The target is a DUF2384 domain-containing protein from Nocardioidaceae, possibly just one domain of it.

Target sequence: MPVNELAELLRPFWSEEKVCRELALAEHELRDLEAHDDILALPTSDPTPVNIYPVEQFERADGRVRVRPALQAVFRELRATDRWTVAIAALRTAAPELDDRTPLDAARDGVAPERLAAYARRLAAEWR

Starting nanobody, numbered sequentially along its chain: EVQLVESGGGLVQAGGSLRLSCVASGITLRRAILAWYRQPPGNERDWVATIFDDLTLYADSVKGRFTVSRDNAKNTLYLQMNSLEPEDTATYYCWDRMRKIWGQGTLVTVSS

Structure prediction before any mutation:
């Protein structure tokens, strides 16, 4: 089954190496971000899966690249959900609760992380 | 109690058209990631198309011939199949990715 059909909706992506370079991370620091749901990592469907990282989750702040804090709030609330589904919800799903914006666009507009977290909790409840 | 039910399959001659429906009950299809898969006789289930909101994706083998759509008010997913070929013969299934629910399938047979 093509796990990757959603990739067409989520481009562009960075590799792990590119993420580490752009965010100035050691490998173990990237693993820590992943373990805490602070970064959205999408496993490929290859026999030896690797992670790819949707670029739109990142922002430049204070001269550095980082994961958008408001999106981290969404990722954490959706920790039990398949990572590809989380990517679609966070990056491509507009919602009336967010004034017809995606969580990404709401984050770009400065919507508070706690408002996005509340939305994500409601979304998770809808899927159960 | 949650169900996806496909319908609209049947026998059609090559070059013909069919429209398949998938009606959901016990869930709402709003904001769902929905797909059509097909299983040719004696083969594995193959991806056909995915729809999410206004975004659609198609397998190369069906591009230009098949159109996936949905009607949220009727809680129904559609697959319009045009220019059918014998290779399109299969049982067609709808699938809700988030809930991991398959329909029971509807058989499409395309004769030469």
């Amino acid at each position: 089954m093509p796990v990757n059909e959603l990739a067409e909706l989520l481009r562009p992506f960075w590799s792990e190496e590119k993420v580490c370079r752009e965010l100035a991370l050691a490998e173990h620091e990237l693993r820590d971000l992943e373990a805490h749901d602070d970064i959205l990592a999408l496993p490929t469907s290859d026999p030896t899966p690797v992670n790819i990282y949707p670029v739109e989750q990142f922002e430049r702040a204070d001269g550095r690249v980082r994961v958008r804090p408001a999106l981290q709030a969404v990722f954490r609330e959706l920790r039990a959900t398949d990572r590809w589904t989380v990517a679609i919800a966070a990056l491509r799903t507009a919602a009336p609760e967010l004034d017809d914006r995606t969580p990404l666009d709401a984050a770009r507009d400065g919507v508070a992380p706690e408002r996005l977290a509340a939305y994500a909790r409601r979304l998770a409840a809808e899927w159960r | 109690e949650v169900q996806l039910v496909e319908s609209g399959g049947g026998l059609v001659q090559a070059g013909g058209s069919l429209r398949l429906s998938c009606v959901a009950s016990g869930i709402t299809l709003r904001r769902a990631i929905l797909a059509w898969y097909r299983q040719p006789p004696g083969n594995e289930r193959d991806w056909v198309a995915t729809i999410f909101d206004d975004l659609t994706l198609y397998a190369d083998s069906v591009k230009g011939r098949f159109t996936v759509s949905r009607d949220n008010a009727k809680n129904t997913l559609y697959l319009q199949m045009n220019s059918l070929e014998p290779e399109d013969t299969a049982t067609y299934y709808c699938w809700d990715r988030m809930r991991k629910i398959w329909g029971q399938g509807t058989l499409v047979t395309v004769s030469s």

All structures and binding outcomes here are computational estimates, and none has been measured.

In the computational model, does replacing R with F at binder position 99 tighten or loosen the complex? This CDR3 arginine only grazes the target's E126 and W127. The replacement loosens the modelled complex, and the variant cannot be placed reliably. A polar side chain may suit this spot better than an oily ring, though such faint contacts explain little. The starting design remains the reference, the best so far.

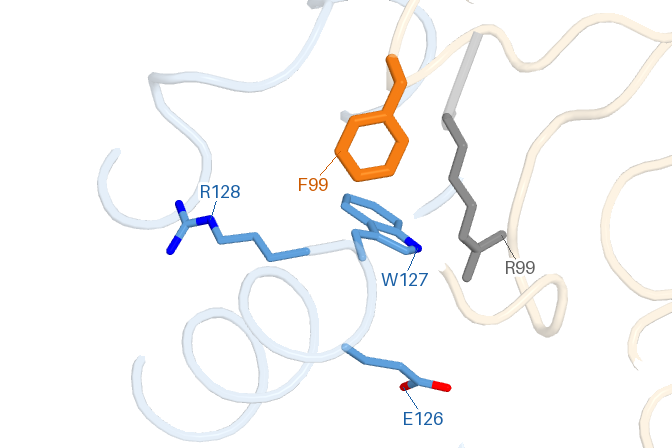
R to F at position 99 near the target's E126, W127 and R128, with the old side chain gray, the new one orange and target residues blue. Throughout, dashed lines are the polar contacts of just the one model drawn; the text counts only contacts that most of the models share.

Suppose someone swaps I to F at position 33, in CDR1, where the isoleucine rests against the target's I88. Would that be an upgrade for binding? Yes, a predicted upgrade, and this variant becomes the reference. F33 lies against the target's T85 instead. The binder's R31 gains contact with L123 and a backbone hydrogen bond to W127, and its F52 reaches A89, while its R97 loses L6. The larger ring probably fills space along the target's helix and helps neighbouring residues settle.

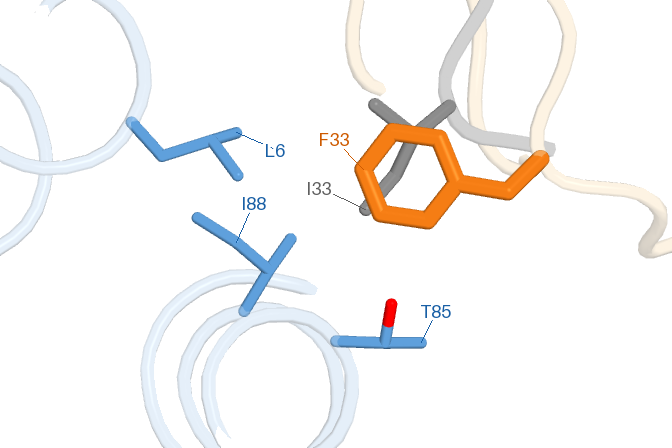
I to F at position 33, with the target's L6, T85 and I88.

True or false: F to I at position 52 would cost the binder some of its binding. This CDR2 ring touches the target's I88, A89, T93 and W127. True, much of the predicted binding is lost, and F52 stays. No dependable binding arrangement emerges. Isoleucine is also hydrophobic, but it probably lacks the breadth to span this patch.

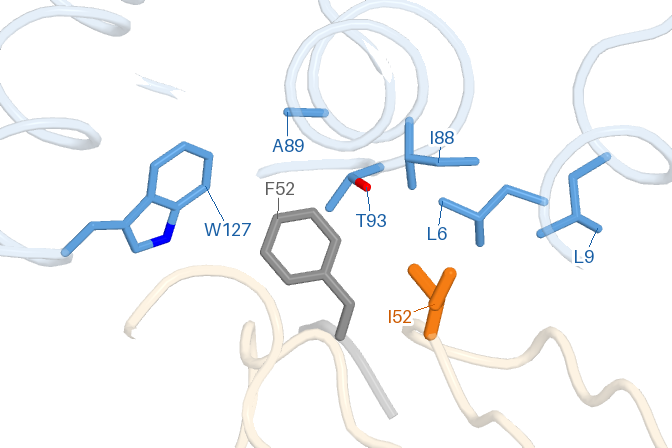
F to I at position 52, among the target's L6, L9, I88, A89, T93 and W127.

Does binding get worse or better with R to H at position 97? In CDR3, this arginine forms a salt bridge with the target's D82 and a hydrogen bond to T85. Better, the model predicts, so H97 joins the reference. The histidine sits against the target's M1 and D82 and hydrogen-bonds to D82. The binder's L57 also picks up L6, and its R99 bonds to the backbone of R128. A compact ring that both fits closely and bonds to the aspartate seems to outweigh the lost salt bridge.

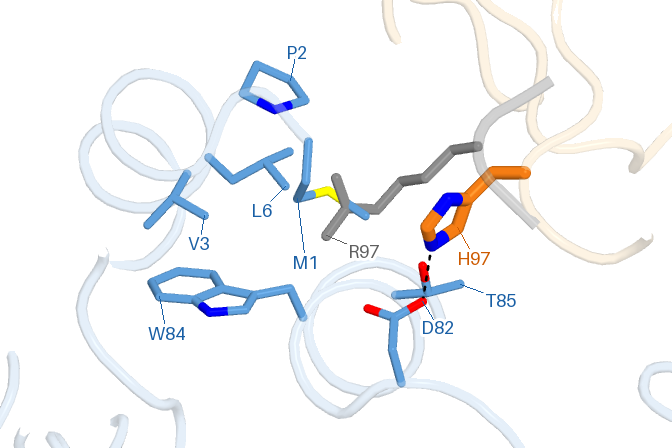
R to H at position 97, with target residues including M1, D82 and T85.

Does R to H at position 31 tighten or loosen the modelled complex? This CDR1 arginine makes salt bridges with the target's E97 and E126, leans on L123, and hydrogen-bonds through its backbone to W127. The complex is predicted to loosen greatly, so R31 is kept. The model cannot settle on a position for the variant. Histidine is shorter and mostly uncharged, and probably cannot link the two glutamates.

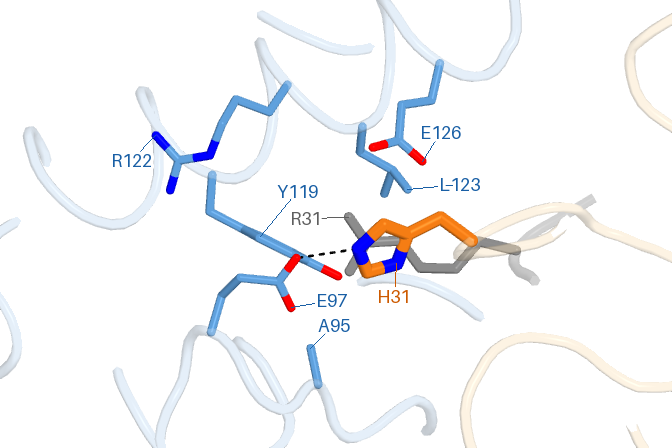
R to H at position 31, with target residues including E97, L123 and E126.

Suppose that same arginine, paired with the target's E97 and E126, is changed from R to Y at position 31. Would that be an upgrade? No, a large predicted downgrade, and the reference stands. Tyrosine hydrogen-bonds to E97, touches E126 and keeps the backbone bond to W127, but both salt bridges and the L123 contact disappear. A neutral hydroxyl appears to be a poor substitute for a positive charge here.

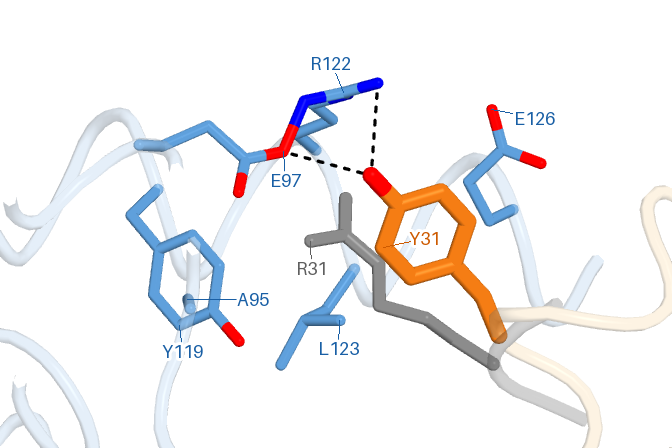
R to Y at position 31, near the target's E97, Y119, L123 and E126.

True or false: R to S at position 99 would cost some binding. In the current reference, this arginine lies against the target's W127 and hydrogen-bonds to the backbone of E126, W127 and R128. True, the predicted loss is large, and R99 stays. The variant has no trustworthy placement. Serine is polar but probably too short to reach the end of the target's chain.

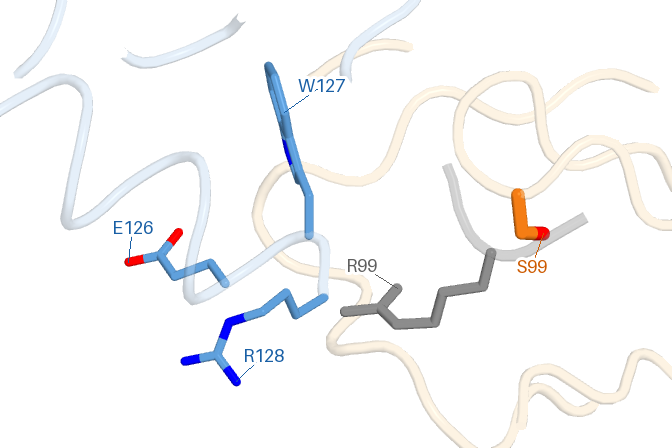
R to S at position 99, beside the target's E126, W127 and R128.

Is binding worse or better with L to V at position 55, where the CDR2 leucine meets the target's L9 and I88? Worse, by prediction, so the replacement is dropped. Valine merely brushes the target's L9, I88, R92 and T93. The binder's L57 also loses L9, and its R99 loses the bond to R128. With one carbon fewer, valine probably leaves this site underfilled.

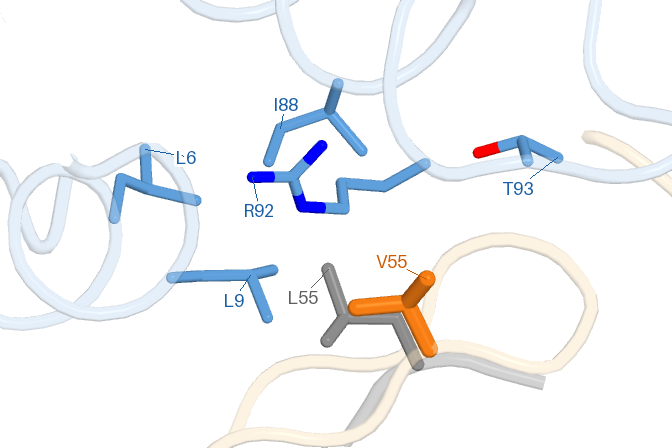
L to V at position 55, with the target's L6, L9, I88, R92 and T93.

In the model, does F to S at position 33 tighten or loosen the complex? The ring now contacts both M1 and T85 of the target. The modelled complex becomes much looser, and F33 is retained. No convincing arrangement is found for the variant. Predicted binding falls from phenylalanine to isoleucine and also to serine, which suggests that this position needs hydrophobic bulk.

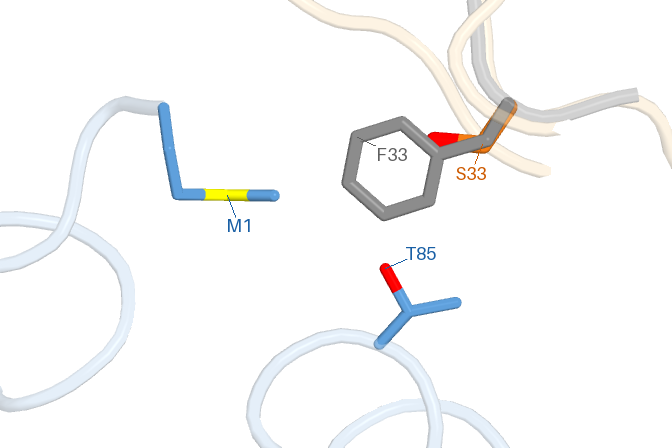
F to S at position 33, with the variant laid onto the earlier design's pose beside the target's M1 and T85.

Suppose someone swaps R to K at position 99, where arginine touches the target's W127 and bonds to the backbone from E126 to R128. Is that an upgrade? No, a predicted downgrade, leaving the reference unchanged. Lysine keeps only the backbone bond to R128. Since the charge is preserved, the difference probably lies in arginine's flat guanidinium group, which can donate hydrogen bonds over a wider span and lie against tryptophan.

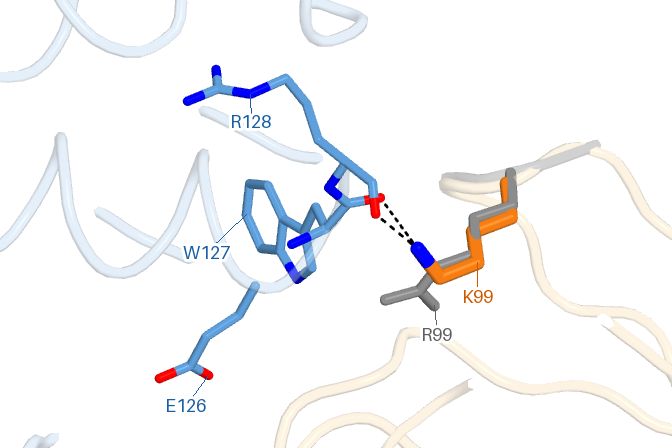
R to K at position 99, next to the target's E126, W127 and R128.

True or false: R to K at position 31 would give up some binding. The arginine here bridges the target's E97 and E126 and also contacts L123 and W127. True, binding is predicted to fall, and R31 remains. Lysine touches L123 and E126 and preserves the backbone bond to W127, but forms neither salt bridge. Its positive charge may be why it fares less badly than histidine or tyrosine, yet arginine's reach and forked tip seem necessary to engage the glutamates.

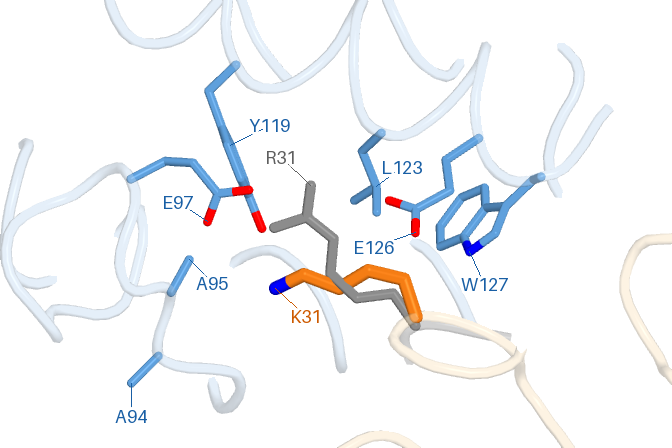
R to K at position 31, with target residues including E97, L123, E126 and W127.

Does binding get worse or better when R to F at position 99 is tried on the current reference? The arginine that once only grazed the target now lies along W127 and bonds to the backbone of E126, W127 and R128. Much worse, the model predicts, and the replacement is set aside. Again the variant cannot be placed with confidence. Phenylalanine's side chain donates no hydrogen bonds, and the penalty may be larger now because there is more to lose.

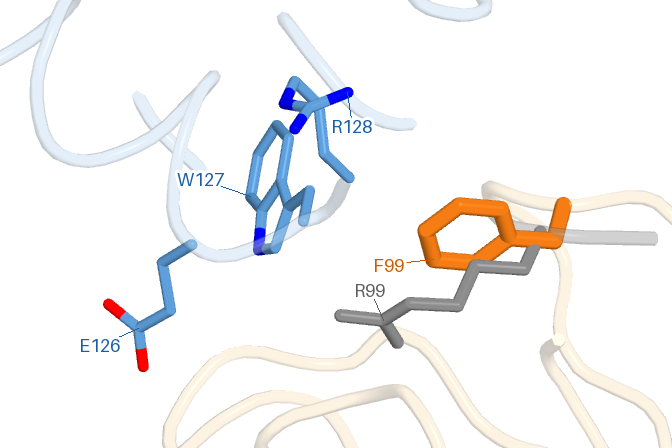
R to F at position 99, shown with the target's E126, W127 and R128.

Does H to E at position 97 tighten or loosen the computed complex? The histidine touches the target's M1 and D82 and hydrogen-bonds to D82. It loosens the computed complex, so H97 stays. The new glutamate still meets M1 but brings a negative charge close to D82, and the binder's F33 loses its own contact with M1. Repulsion in place of a hydrogen bond is the likely cause.

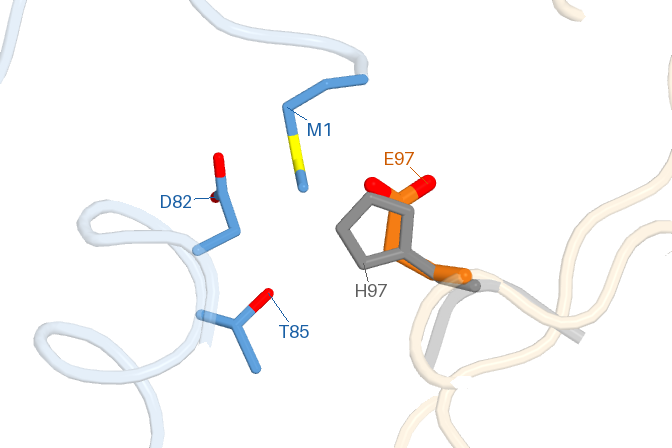
H to E at position 97, near the target's M1, D82 and T85.

Suppose someone swaps L to I at position 55, where leucine rests against the target's L9 and I88. Would that be an upgrade? Yes, a predicted upgrade, and I55 is carried into the reference. Isoleucine trades those contacts for one with the target's R92. It keeps the size that valine lacks, and its shape may fit better, but the contacts alone do not account for the gain.

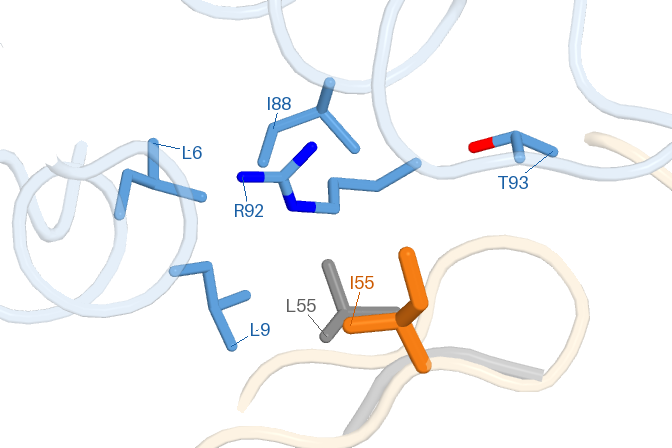
L to I at position 55, among the target's L6, L9, I88, R92 and T93.

True or false: D to L at position 53 would cost some binding. This CDR2 aspartate sits against the target's T93. False, predicted binding is retained at about the same level, and without a gain the reference keeps D53. Leucine also touches T93, while the binder's F52 adds a contact with T85. With such different side chains faring alike, the charge here probably matters little.

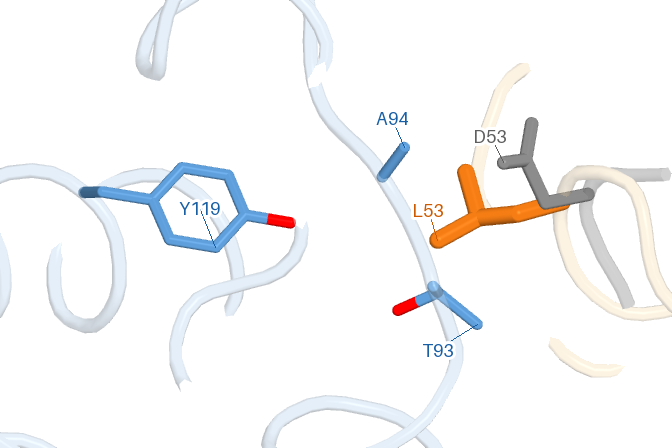
D to L at position 53, with the target's T93, A94 and Y119.

Is binding worse or better with R to Y at position 31, now that the reference carries I55? The arginine still pairs with the target's E97 and E126 and contacts L123 and W127. Far worse, by prediction, so R31 is kept. Tyrosine hydrogen-bonds to E97, holds the backbone bond to W127, and this time touches L123 as well as E126. That extra contact apparently cannot make up for the missing salt bridges.

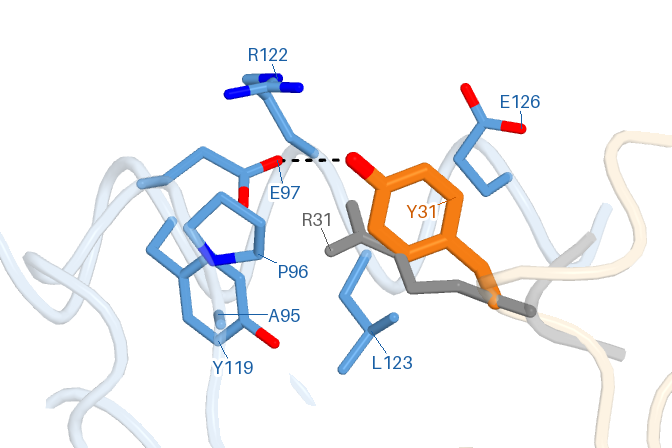
R to Y at position 31, with target residues including E97, Y119, L123 and E126.

In the model, does M to R at position 98 tighten or loosen the complex? This CDR3 methionine nestles against the target's T81, T85 and W127. The modelled complex loosens sharply, and M98 stays. The variant finds no reliable position. Although the target's D82 is nearby, the site probably suits a flexible nonpolar chain better than a longer, charged one.

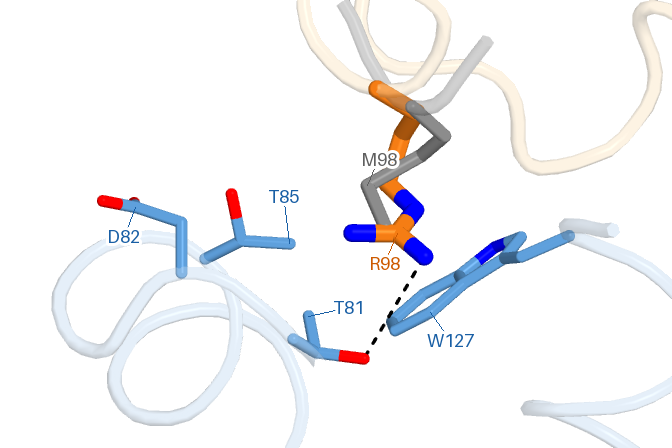
M to R at position 98, with the target's T81, D82, T85 and W127.

Suppose someone swaps I to E at position 55, where isoleucine lies against the target's R92. Would that be an upgrade? No, a large predicted downgrade, and the reference keeps I55. The model offers no dependable structure for this complex. Glutamate could in principle pair with R92, but the target's L9 and I88 are also close, and a charge is probably costly in such nonpolar surroundings.

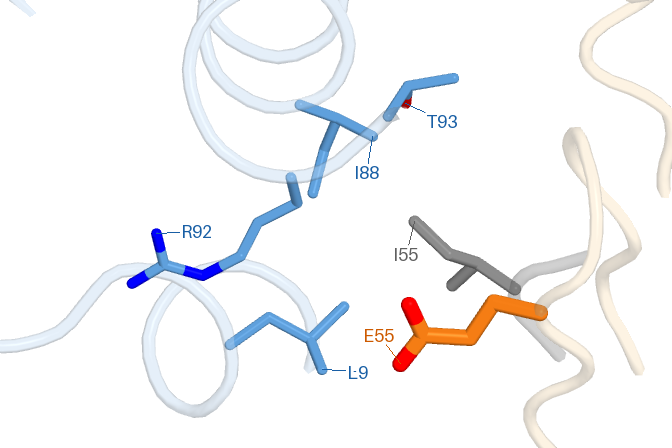
I to E at position 55, near the target's L9, I88, R92 and T93.

True or false: L to K at position 57 would cost some binding. This CDR2 leucine contacts E5, L6 and L9 on the target's first helix. True, a great deal of predicted binding is lost, and L57 remains. Where the variant would sit is uncertain. Despite the nearby glutamate, covering the target's two leucines seems to matter more than offering an opposite charge.

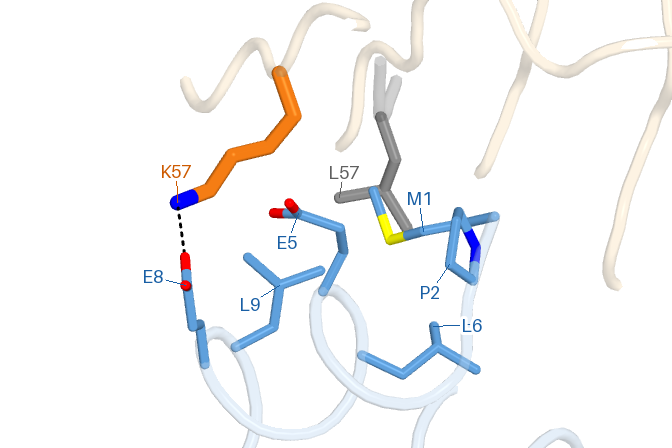
L to K at position 57, with target residues including E5, L6, E8 and L9.

The best design overall carries I to F at position 33, L to I at position 55 and R to H at position 97. It is predicted to bind far better than the starting nanobody, and its interface is modelled with confidence.

Final sequence: EVQLVESGGGLVQAGGSLRLSCVASGITLRRAFLAWYRQPPGNERDWVATIFDDITLYADSVKGRFTVSRDNAKNTLYLQMNSLEPEDTATYYCWDHMRKIWGQGTLVTVSS

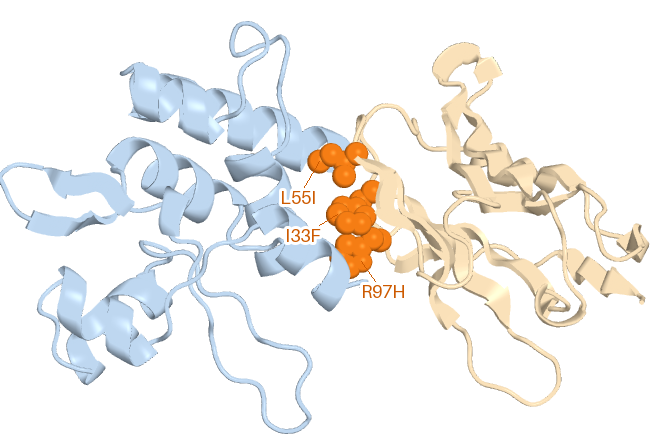
The whole final complex, with the target pale blue, the binder pale orange and the side chains that differ from the start as orange spheres.

The predictions favor a binder that joins a hydrophobic core to a few well-placed polar contacts. In the core, they favor phenylalanine at position 33, against the target's M1 and T85, and at position 52, across I88, A89, T93 and W127. Nonpolar chains complete it: isoleucine at 55 beside the target's R92, leucine at 57 over L6 and L9, and methionine at 98 against T81, T85 and W127. The binder's framework residues Y37 and W47 also meet the start of the target's chain, though neither is varied here.

Among the polar contacts, the predictions favor arginine at position 31 for the target's E97 and E126, arginine at 99 for W127 and the adjoining backbone, and histidine at 97 for D82. Position 53 accepts either aspartate or leucine. The changes to avoid, by these predictions, are smaller side chains at 33, 52 or 55, a charge at 55, 57 or 98 even with an opposite charge nearby, an acid facing the target's D82, and the loss of either arginine, even to lysine.